# Side-chain swaps in a minibinder against a PIN-domain protein

A helical surface that mixes hydrophobic and charged side chains poses a chemical problem: a binder must shield the former from water without stranding the latter. The site studied here belonged to a predicted nucleic-acid-binding protein from Actinomycetes that contains a PIN domain.

Target sequence, possibly a single domain: MRQEEFNQLIGYRLKEVQSLLRSRMEEVLRPLGITVAQYVCLEILKSTPGASNAELARQAFVTRQTMNMLLRGLQERSLIERAEQAPEVARYRPCSQ

Starting minibinder, with 72 residues and three helices: MTREEWLKAQFSKSDIKRLKRDAEENLFWLVLIILATSDDDDDDDDEEDRKELEELQKEVFIVIDELDKVLE

Here is the predicted structure of the unmutated complex.
């Protein structure tokens, strides 16, 4: 990477790149009918089955309220399911597919 | 002038920490996009796009590495 490219990436492009990457991810996910936040949840659950709302919200950088709404939407679409254990804290896992 | 010297001349320590967080967030998104497109096996345009993302990933990693040198 050339020095000029390095300087530009540091100076102003990190935020610009972040915005472009988010838009690109939304475009990739549109045919699947899920949001970026929902996809992040699914990827975290693949690596950490049985995660709670609080754990997912922390890893996905959203509030617990936002995560609860996302989980409800995923559950309604049969993409995740609540673990059969009946603990004090709800836990989730991806549906097999 | 080295990249480390340039960074120290342009930015405070708190700015460097902020830039590192921003670069790490970009790396997070890049990894997710590359993963989301990695199982697509039938589109040449996707392959070229993924190569561009992988190159950007290398560039962001270089940025993180240089920022870490300043923070040492």
């Amino acid at each position: 990477m050339r020095q000029e490219e390095f300087n530009q990436l540091i100076g102003y492009r990190l935020k610009e790149v972040q915005s472009l990457l988010r838009s690109r991810m939304e475009e990739v996910l549109r045919p699947l009918g899920i949001t970026v936040a929902q996809y992040v949840c699914l990827e975290i659950l693949k690596s950490t089955p049985g995660a709670s709302n609080a754990e997912l919200a922390r890893q996905a950088f959203v509030t617990r309220q936002t995560m609860n709404m996302l989980l409800r939407g995923l559950q309604e679409r049969s993409l995740i399911e609540r673990a059969e254990q009946a603990p004090e804290v709800a836990r989730y896992r991806p549906c097999s597919q | 002038m080295t990249r480390e010297e340039w960074l120290k001349a342009q930015f405070s320590k708190s700015d460097i920490k902020r830039l590192k967080r921003d670069a790490e967030e970009n790396l997070f998104w890049l990894v997710l996009i590359i993963l989301a497109t990695s199982d697509d096996d039938d589109d040449d345009d996707d392959e070229e796009d993924r190569k561009e993302l992988e190159e950007l990933q290398k560039e962001v990693f270089i940025v993180i590495d240089e920022l870490d040198k300043v923070l040492e």

Each mutant was made from the working design, the best found up to that point, and compared with it. All structures were predicted, and every statement about binding was computed from them rather than measured.

## Ile33→Leu + Asp49→Glu

Binder Ile33, on helix 2, rested against target Leu21, Arg24 and Met25, while binder Asp49, on helix 3, scarcely reached that arginine. With Leu and Glu in their places, the modelled complex seemed more tightly bound, and both swaps were kept. Leu33 lost target Leu21, but Glu49 formed a salt bridge with target Arg24. Glutamate's longer reach may explain the gain, although neither swap was tested alone.

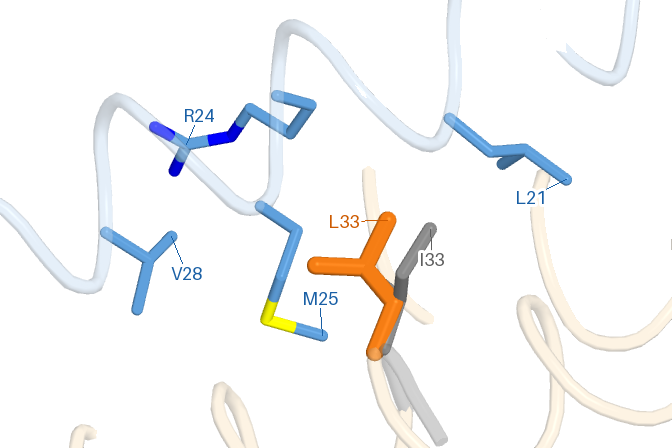
Ile33→Leu beside target Leu21, Arg24, Met25 and Val28, with the old side chain gray, the new one orange and target residues blue. Here and below, any dashes link polar atoms that lie close in one sampled model; only those that persist from model to model count as bonds in the text.

## Glu66→Asn + Leu67→Met

On helix 3, binder Glu66 and Leu67 touched target Phe6 and Ile10, respectively. Our calculations indicated that swapping them for Asn and Met strongly disfavored complex formation, and the mutant was dropped. No reliable binding geometry emerged, so contacts could not explain the loss. Asparagine's low helix propensity may have contributed.

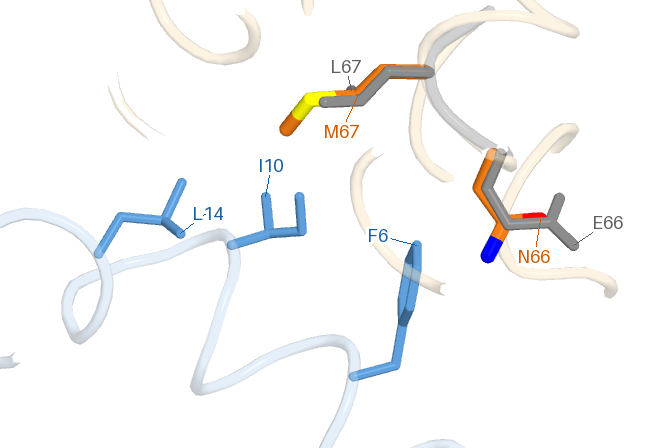
Glu66→Asn + Leu67→Met overlaid on the earlier design's pose, near target Phe6, Ile10 and Leu14.

## Phe28→Tyr + Leu32→Glu

Binder Phe28 and Leu32, a turn apart on helix 2, both met target Val40, and the leucine also touched target Tyr39. If both swaps were made, the prediction ran, binding would be far worse. The mutant could not be placed with confidence and was discarded. Burying a carboxylate against valine was a plausible cost, though the added tyrosine hydroxyl could also have mattered.

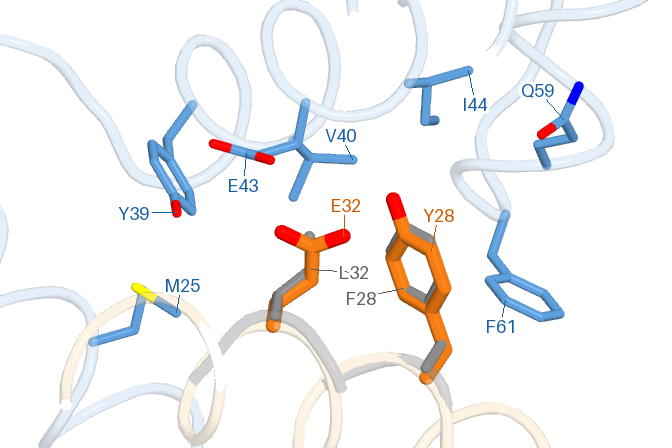
Phe28→Tyr + Leu32→Glu overlaid on the earlier pose, near target residues including Tyr39, Val40 and Glu43.

## Phe11→Tyr + Arg21→Tyr

Binder Phe11, in the loop after helix 1, lay against target Ile10, whereas binder Arg21 on helix 2 had no consistent partner. Introducing the two tyrosines increased predicted affinity, and this became the working design. Tyr11 kept the existing contact, and Tyr21 made no stable one. Target Ile10 gained binder Leu19 as a neighbor while losing binder Trp6 and Leu67, an exchange that did not clearly explain the improvement.

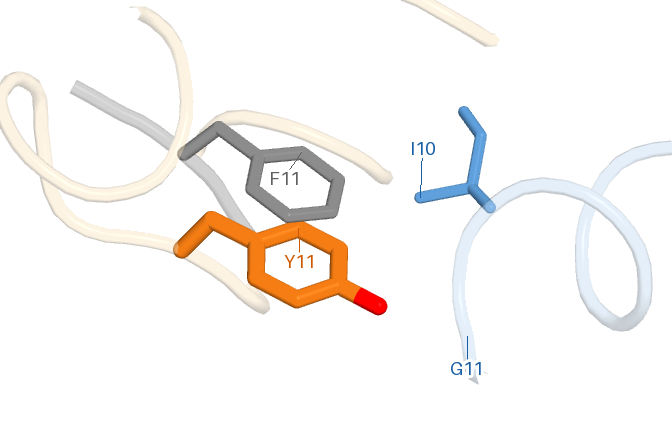
Phe11→Tyr beside target Ile10 and Gly11.

## Trp29→Asn + Leu30→Tyr

In the middle of helix 2, binder Trp29 spanned target Leu21, Arg22, Met25 and Val36, and binder Leu30 also met target Leu21. Judged against the working design, the Asn and Tyr pair conferred greatly diminished predicted binding and was rejected. No dependable pose was found. A small amide may have covered the hydrophobic patch poorly, or the tyrosine may have crowded it.

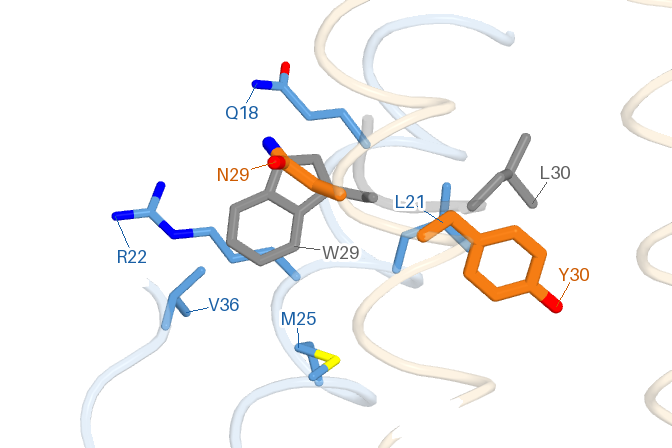
Trp29→Asn + Leu30→Tyr superposed on the earlier pose, with target Gln18, Leu21, Arg22, Met25 and Val36.

## Leu19→Gln + Glu66→Leu

Binder Leu19, early in helix 2, contacted target Ile10, and binder Glu66 lay on target Phe6. With Gln and Leu substituted, the modelled complex seemed much more loosely bound, so neither was retained. Its geometry was uncertain, but a polar amide would be expected to suit the target isoleucine less well than leucine had.

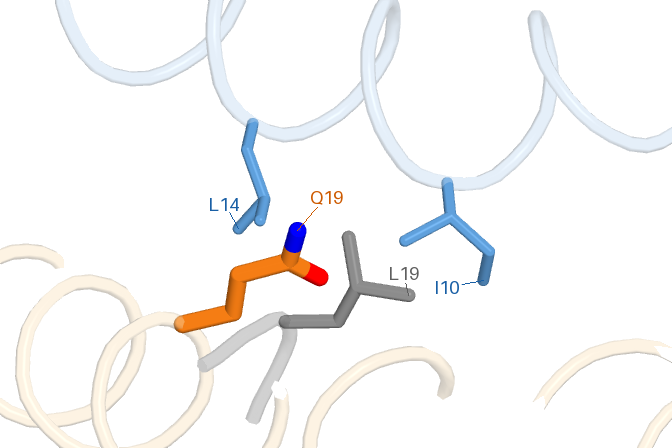
Leu19→Gln beside target Ile10 and Leu14.

## Phe28→Met + Ala36→Leu

Binder Phe28 touched target Val40, while binder Ala36, late in helix 2, met target Tyr39 through packing and a backbone hydrogen bond. Our calculations indicated that Met and Leu here favored complex formation, and both were carried forward.

Met28 reached target Val40, Ala60 and Phe61, and Leu36 nestled against target Val28, Leu29 and Tyr39. Binder Tyr21, Glu24 and Glu25 also gathered around target Phe61. Broader nonpolar coverage probably outweighed losses elsewhere, such as the contact of binder Asp22 with target Leu14.

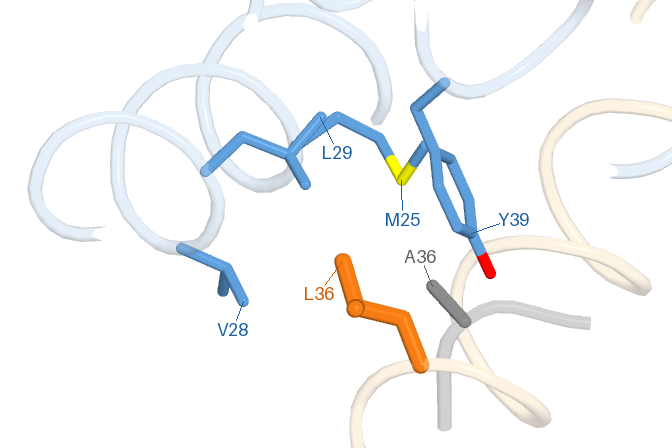
Ala36→Leu among target Met25, Val28, Leu29 and Tyr39.

## Leu33→Gly + Leu35→Ala

On helix 2, binder Leu33 covered target Arg24 and Met25, whereas binder Leu35 only grazed target Tyr39 and Glu43. If both were shortened, binding was predicted to be far worse, and the leucines stayed. Ala35 touched target Glu43, but Gly33 hardly reached target Leu21 and Met25, and binder Tyr21 and Glu24 left target Phe61. Glycine probably removed useful packing and loosened the helix, although its effect was not isolated.

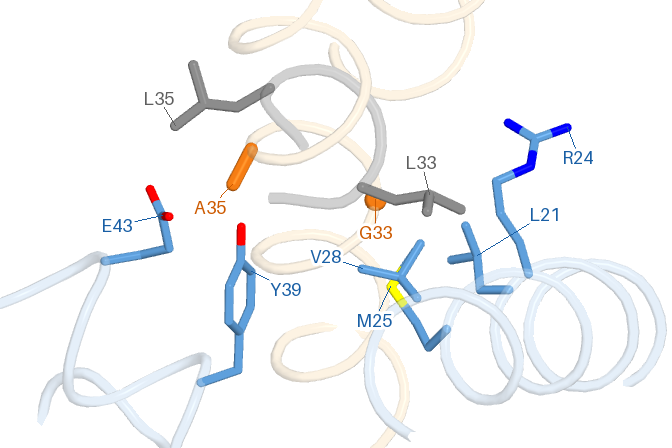
Leu33→Gly + Leu35→Ala with target Leu21, Arg24, Met25, Val28, Tyr39 and Glu43.

## Leu35→Met + Glu66→Ala

Binder Leu35 sat at the rim by target Tyr39 and Glu43, and binder Glu66 adjoined target Phe6. Introducing Met and Ala left predicted affinity essentially unchanged, and the working design stood. Met35 remained marginal, while Ala66 still touched target Phe6, now joined by binder Ile62. The carboxylate at binder position 66 thus appeared dispensable, so its removal alone was unlikely to explain the earlier losses.

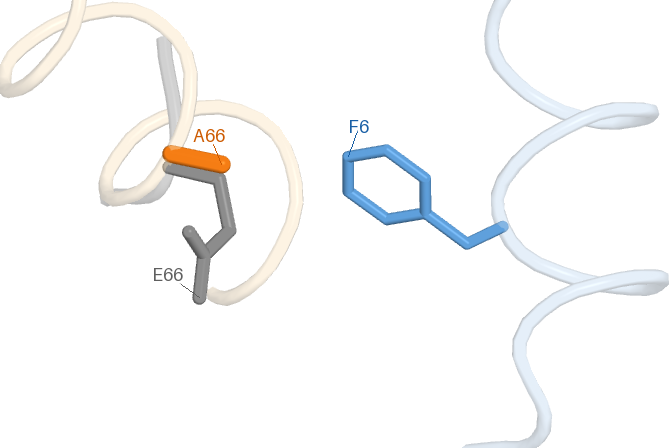
Glu66→Ala beside target Phe6.

## Glu25→Leu + Leu32→Phe

Binder Glu25 on helix 2 hydrogen-bonded to target Gln18 and touched target Phe61. Binder Leu32 met target Val40 and Glu43, with a backbone hydrogen bond to target Tyr39. Judged against the working design, the swaps conferred no appreciable change in computed binding and were not adopted. Leu25 kept target Phe61, and Phe32 spread over target Tyr39, Val40, Glu43 and Ile44. The extra packing may have offset the lost hydrogen bonds.

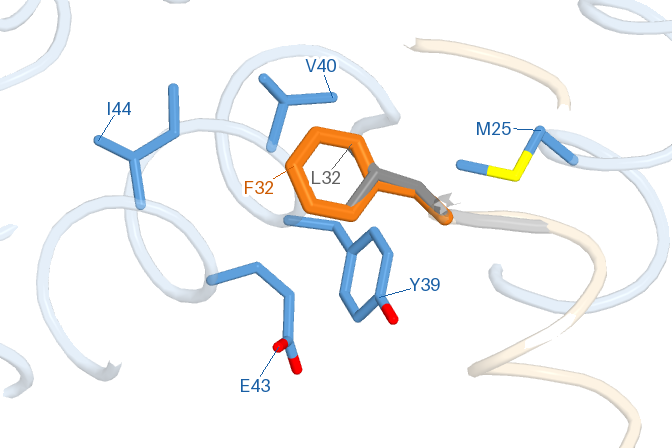
Leu32→Phe among target Met25, Tyr39, Val40, Glu43 and Ile44.

## Arg3→Leu + Leu56→Phe

Binder Arg3 on helix 1 hydrogen-bonded to the target's Met1 backbone and Gln3 and leaned on its Phe6. Binder Leu56 on helix 3 touched target Val17. With Leu and Phe installed, the predicted complex seemed far more loosely bound and was set aside. Without a trustworthy pose, the cause remained open: leucine cannot reproduce arginine's side-chain hydrogen bonds, and phenylalanine may have been too bulky.

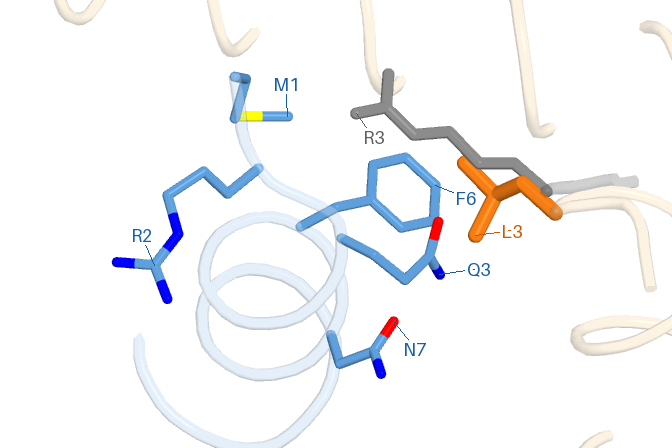
Arg3→Leu overlaid on the earlier pose, near target Met1, Arg2, Gln3, Phe6 and Asn7.

## Tyr11→Leu + Trp29→Tyr

Binder Tyr11 rested on target Ile10, and binder Trp29 covered target Leu21, Arg22, Met25, Val36 and Val40. Our calculations indicated that Leu and Tyr at these positions strongly disfavored complex formation, and neither was kept. The binder's placement was unresolved. Its loop may have needed an aromatic ring, or the hydroxyl of Tyr29 may have suited a largely nonpolar patch poorly.

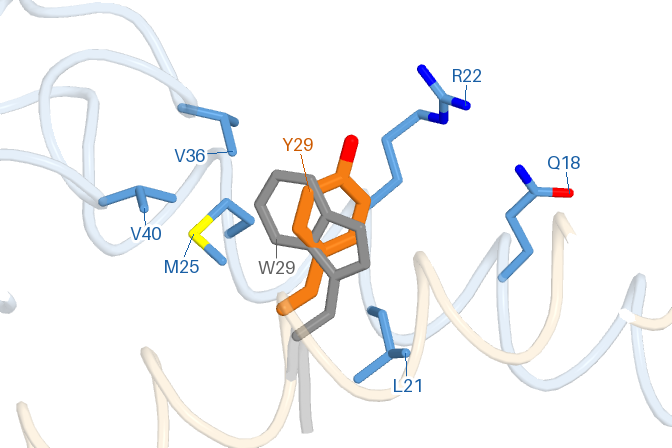
Trp29→Tyr with target Gln18, Leu21, Arg22, Met25, Val36 and Val40.

## Leu36→Met

Binder Leu36 lay among target Val28, Leu29 and Tyr39. If it alone became methionine, the binder was predicted to bind far worse, so leucine was retained. Met36 traded target Leu29 for target Met25, while binder Met28 lost target Ala60 and binder Glu25 lost target Phe61. Since both side chains are hydrophobic, shape probably mattered, with branched leucine seating the helix better than flexible methionine.

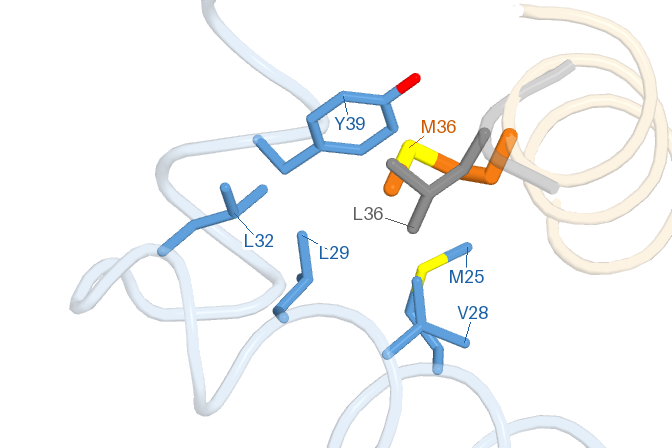
Leu36→Met among target Met25, Val28, Leu29, Leu32 and Tyr39.

## Glu25→Gln + Asn26→Leu

Binder Glu25 engaged target Gln18 and Phe61. Its helix 2 neighbor Asn26 touched the same glutamine and hydrogen-bonded to the backbone of target Leu14. Judged against the working design, this pair of swaps conferred sharply diminished predicted binding and was abandoned. No credible arrangement emerged. Because binder position 25 had tolerated leucine, loss of the asparagine's hydrogen bond was the likelier, though unproven, cause.

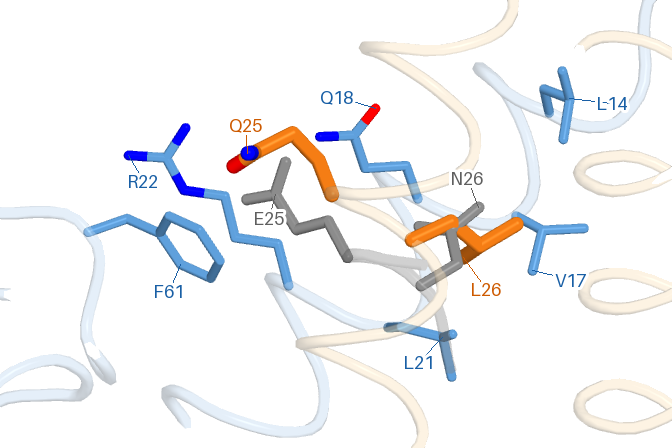
Glu25→Gln + Asn26→Leu near target Leu14, Val17, Gln18, Leu21, Arg22 and Phe61.

## Leu19→Arg + Leu32→Tyr

Binder Leu19 adjoined target Ile10, and binder Leu32 engaged target Tyr39, Val40 and Glu43. Introducing Arg and Tyr greatly decreased predicted affinity, leaving the working design in place. The mutant had no well-defined pose. Phenylalanine had been tolerated at binder position 32, so the added hydroxyl, or the charge beside target Ile10, seemed a more probable liability than ring size.

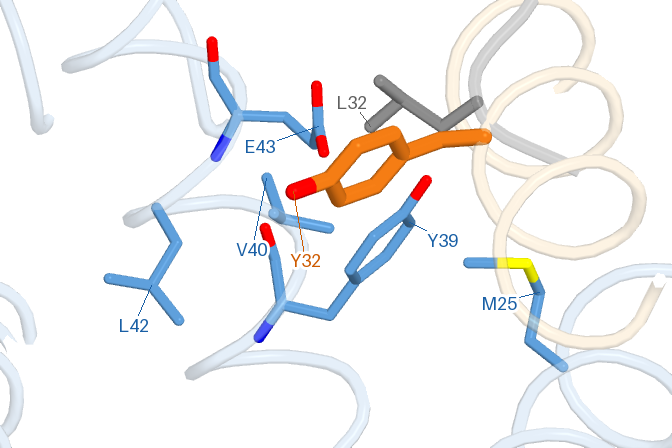
Leu32→Tyr superposed on the earlier pose, with target Met25, Tyr39, Val40, Leu42 and Glu43.

## Trp29→Leu

The indole of binder Trp29 stretched across target Leu21, Arg22, Met25, Val36 and Val40. With leucine in its place, the modelled complex seemed more tightly bound, and the swap entered the working design. Binder Leu29 touched only target Leu21 and Arg22, but binder Glu25 gained a salt bridge to that arginine and binder Asp22 regained target Leu14. A smaller side chain that remained nonpolar may have let its neighbors settle more favorably.

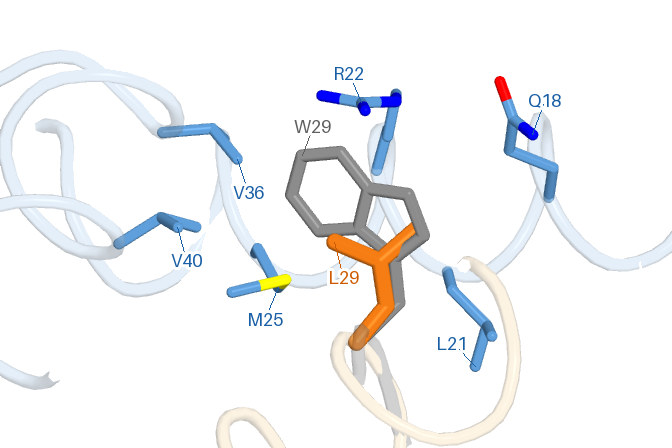
Trp29→Leu with target Gln18, Leu21, Arg22, Met25, Val36 and Val40.

## Gln10→Asn

Binder Gln10 on helix 1 had no persistent contact with the target. Our calculations indicated that shortening it to Asn was roughly neutral toward complex formation, and glutamine stayed. Asn10 likewise lacked a partner, which probably explained the indifference, although binder Arg3 lost its hydrogen bond to target Gln3.

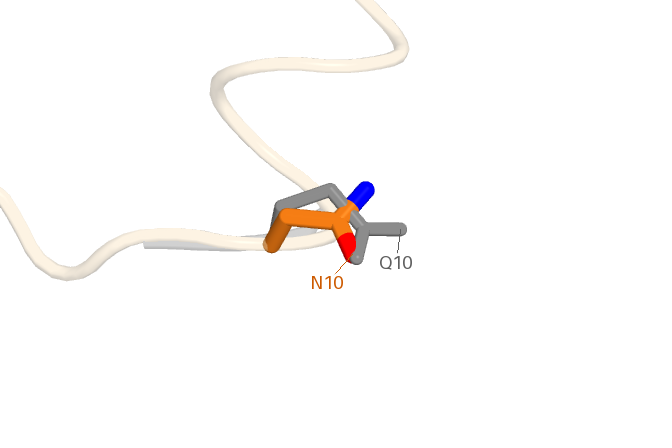
Gln10→Asn, with no target residue near enough to be drawn.

## Leu19→Phe + Leu35→Lys

Binder Leu19 met target Ile10, and binder Leu35 just brushed target Tyr39. If Phe and Lys replaced them, the binder was expected to bind about equally well, and the pair was not taken up. Phe19 covered target Ile10, Gly11 and Leu14, while Lys35 formed a salt bridge with target Glu43. These gains may have been cancelled by repulsion from target Lys46 and the loss of binder Arg3's hydrogen bonds.

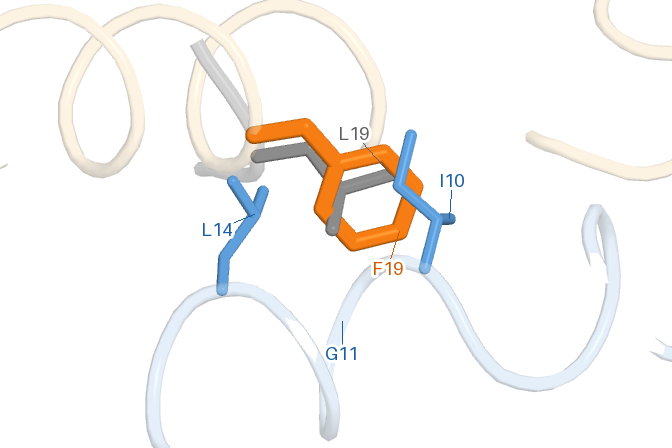
Leu19→Phe beside target Ile10, Gly11 and Leu14.

## Gln10→Asn + Glu24→Lys

Binder Gln10 had no regular partner, while binder Glu24 on helix 2 leaned on target Phe61. Introducing Asn and Lys left computed affinity about the same, and neither was carried forward. Asn10 stayed unengaged and Lys24 kept the ring contact, though a few interactions elsewhere lapsed. Tolerance of the charge reversal suggested that this contact relied on the side chain's aliphatic stem.

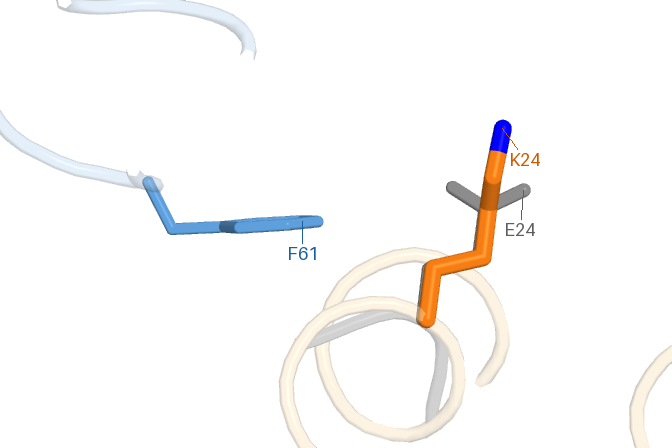
Glu24→Lys beside target Phe61.

## The final design and the target's preferences

The best design overall was the one produced by Trp29→Leu. It carried Phe11→Tyr + Arg21→Tyr + Phe28→Met + Trp29→Leu + Ile33→Leu + Ala36→Leu + Asp49→Glu, had a confidently modelled interface, and was predicted to bind far better than the start.

Final sequence: MTREEWLKAQYSKSDIKRLKYDAEENLMLLVLLILLTSDDDDDDDDEEERKELEELQKEVFIVIDELDKVLE

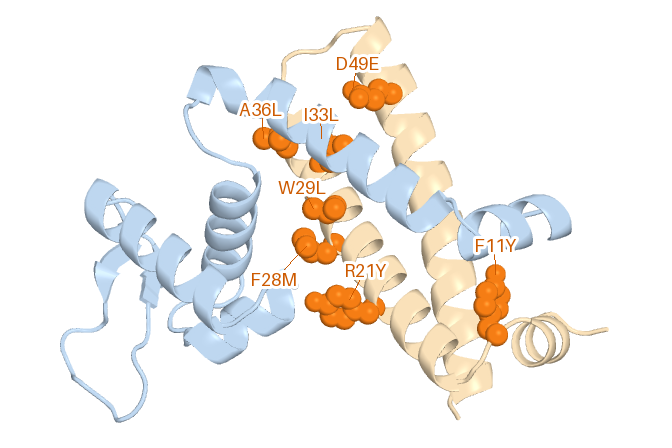
The final complex, with the target pale blue, the binder pale orange and side chains that differ from the start as orange spheres.

The predictions favored an interface carried by binder helix 2, with Met28 and leucines at 29, 30, 32, 33 and 36 covering the target surface around Leu21, Met25, Val28, Tyr39, Val40 and Phe61. Fit appeared to matter more than bulk, since leucine outperformed tryptophan at binder position 29 and methionine at 36 in single swaps. Near target Ile10, the favored binders had an aromatic residue at 11 and Leu or Phe at 19.

The favored polar arrangement paired binder Arg3 and Asn26 with the target backbone, and binder Asp22, Glu25 and Glu49 with target Lys15, Arg22 and Arg24, respectively. Binder positions 10, 24, 25, 35 and 66 tolerated some variation. On the less certain evidence of paired swaps, the predictions argued against polar or charged groups at binder positions 19, 29 and 32, glycine at 33, and nonpolar replacements for the hydrogen-bonding side chains at 3 and 26.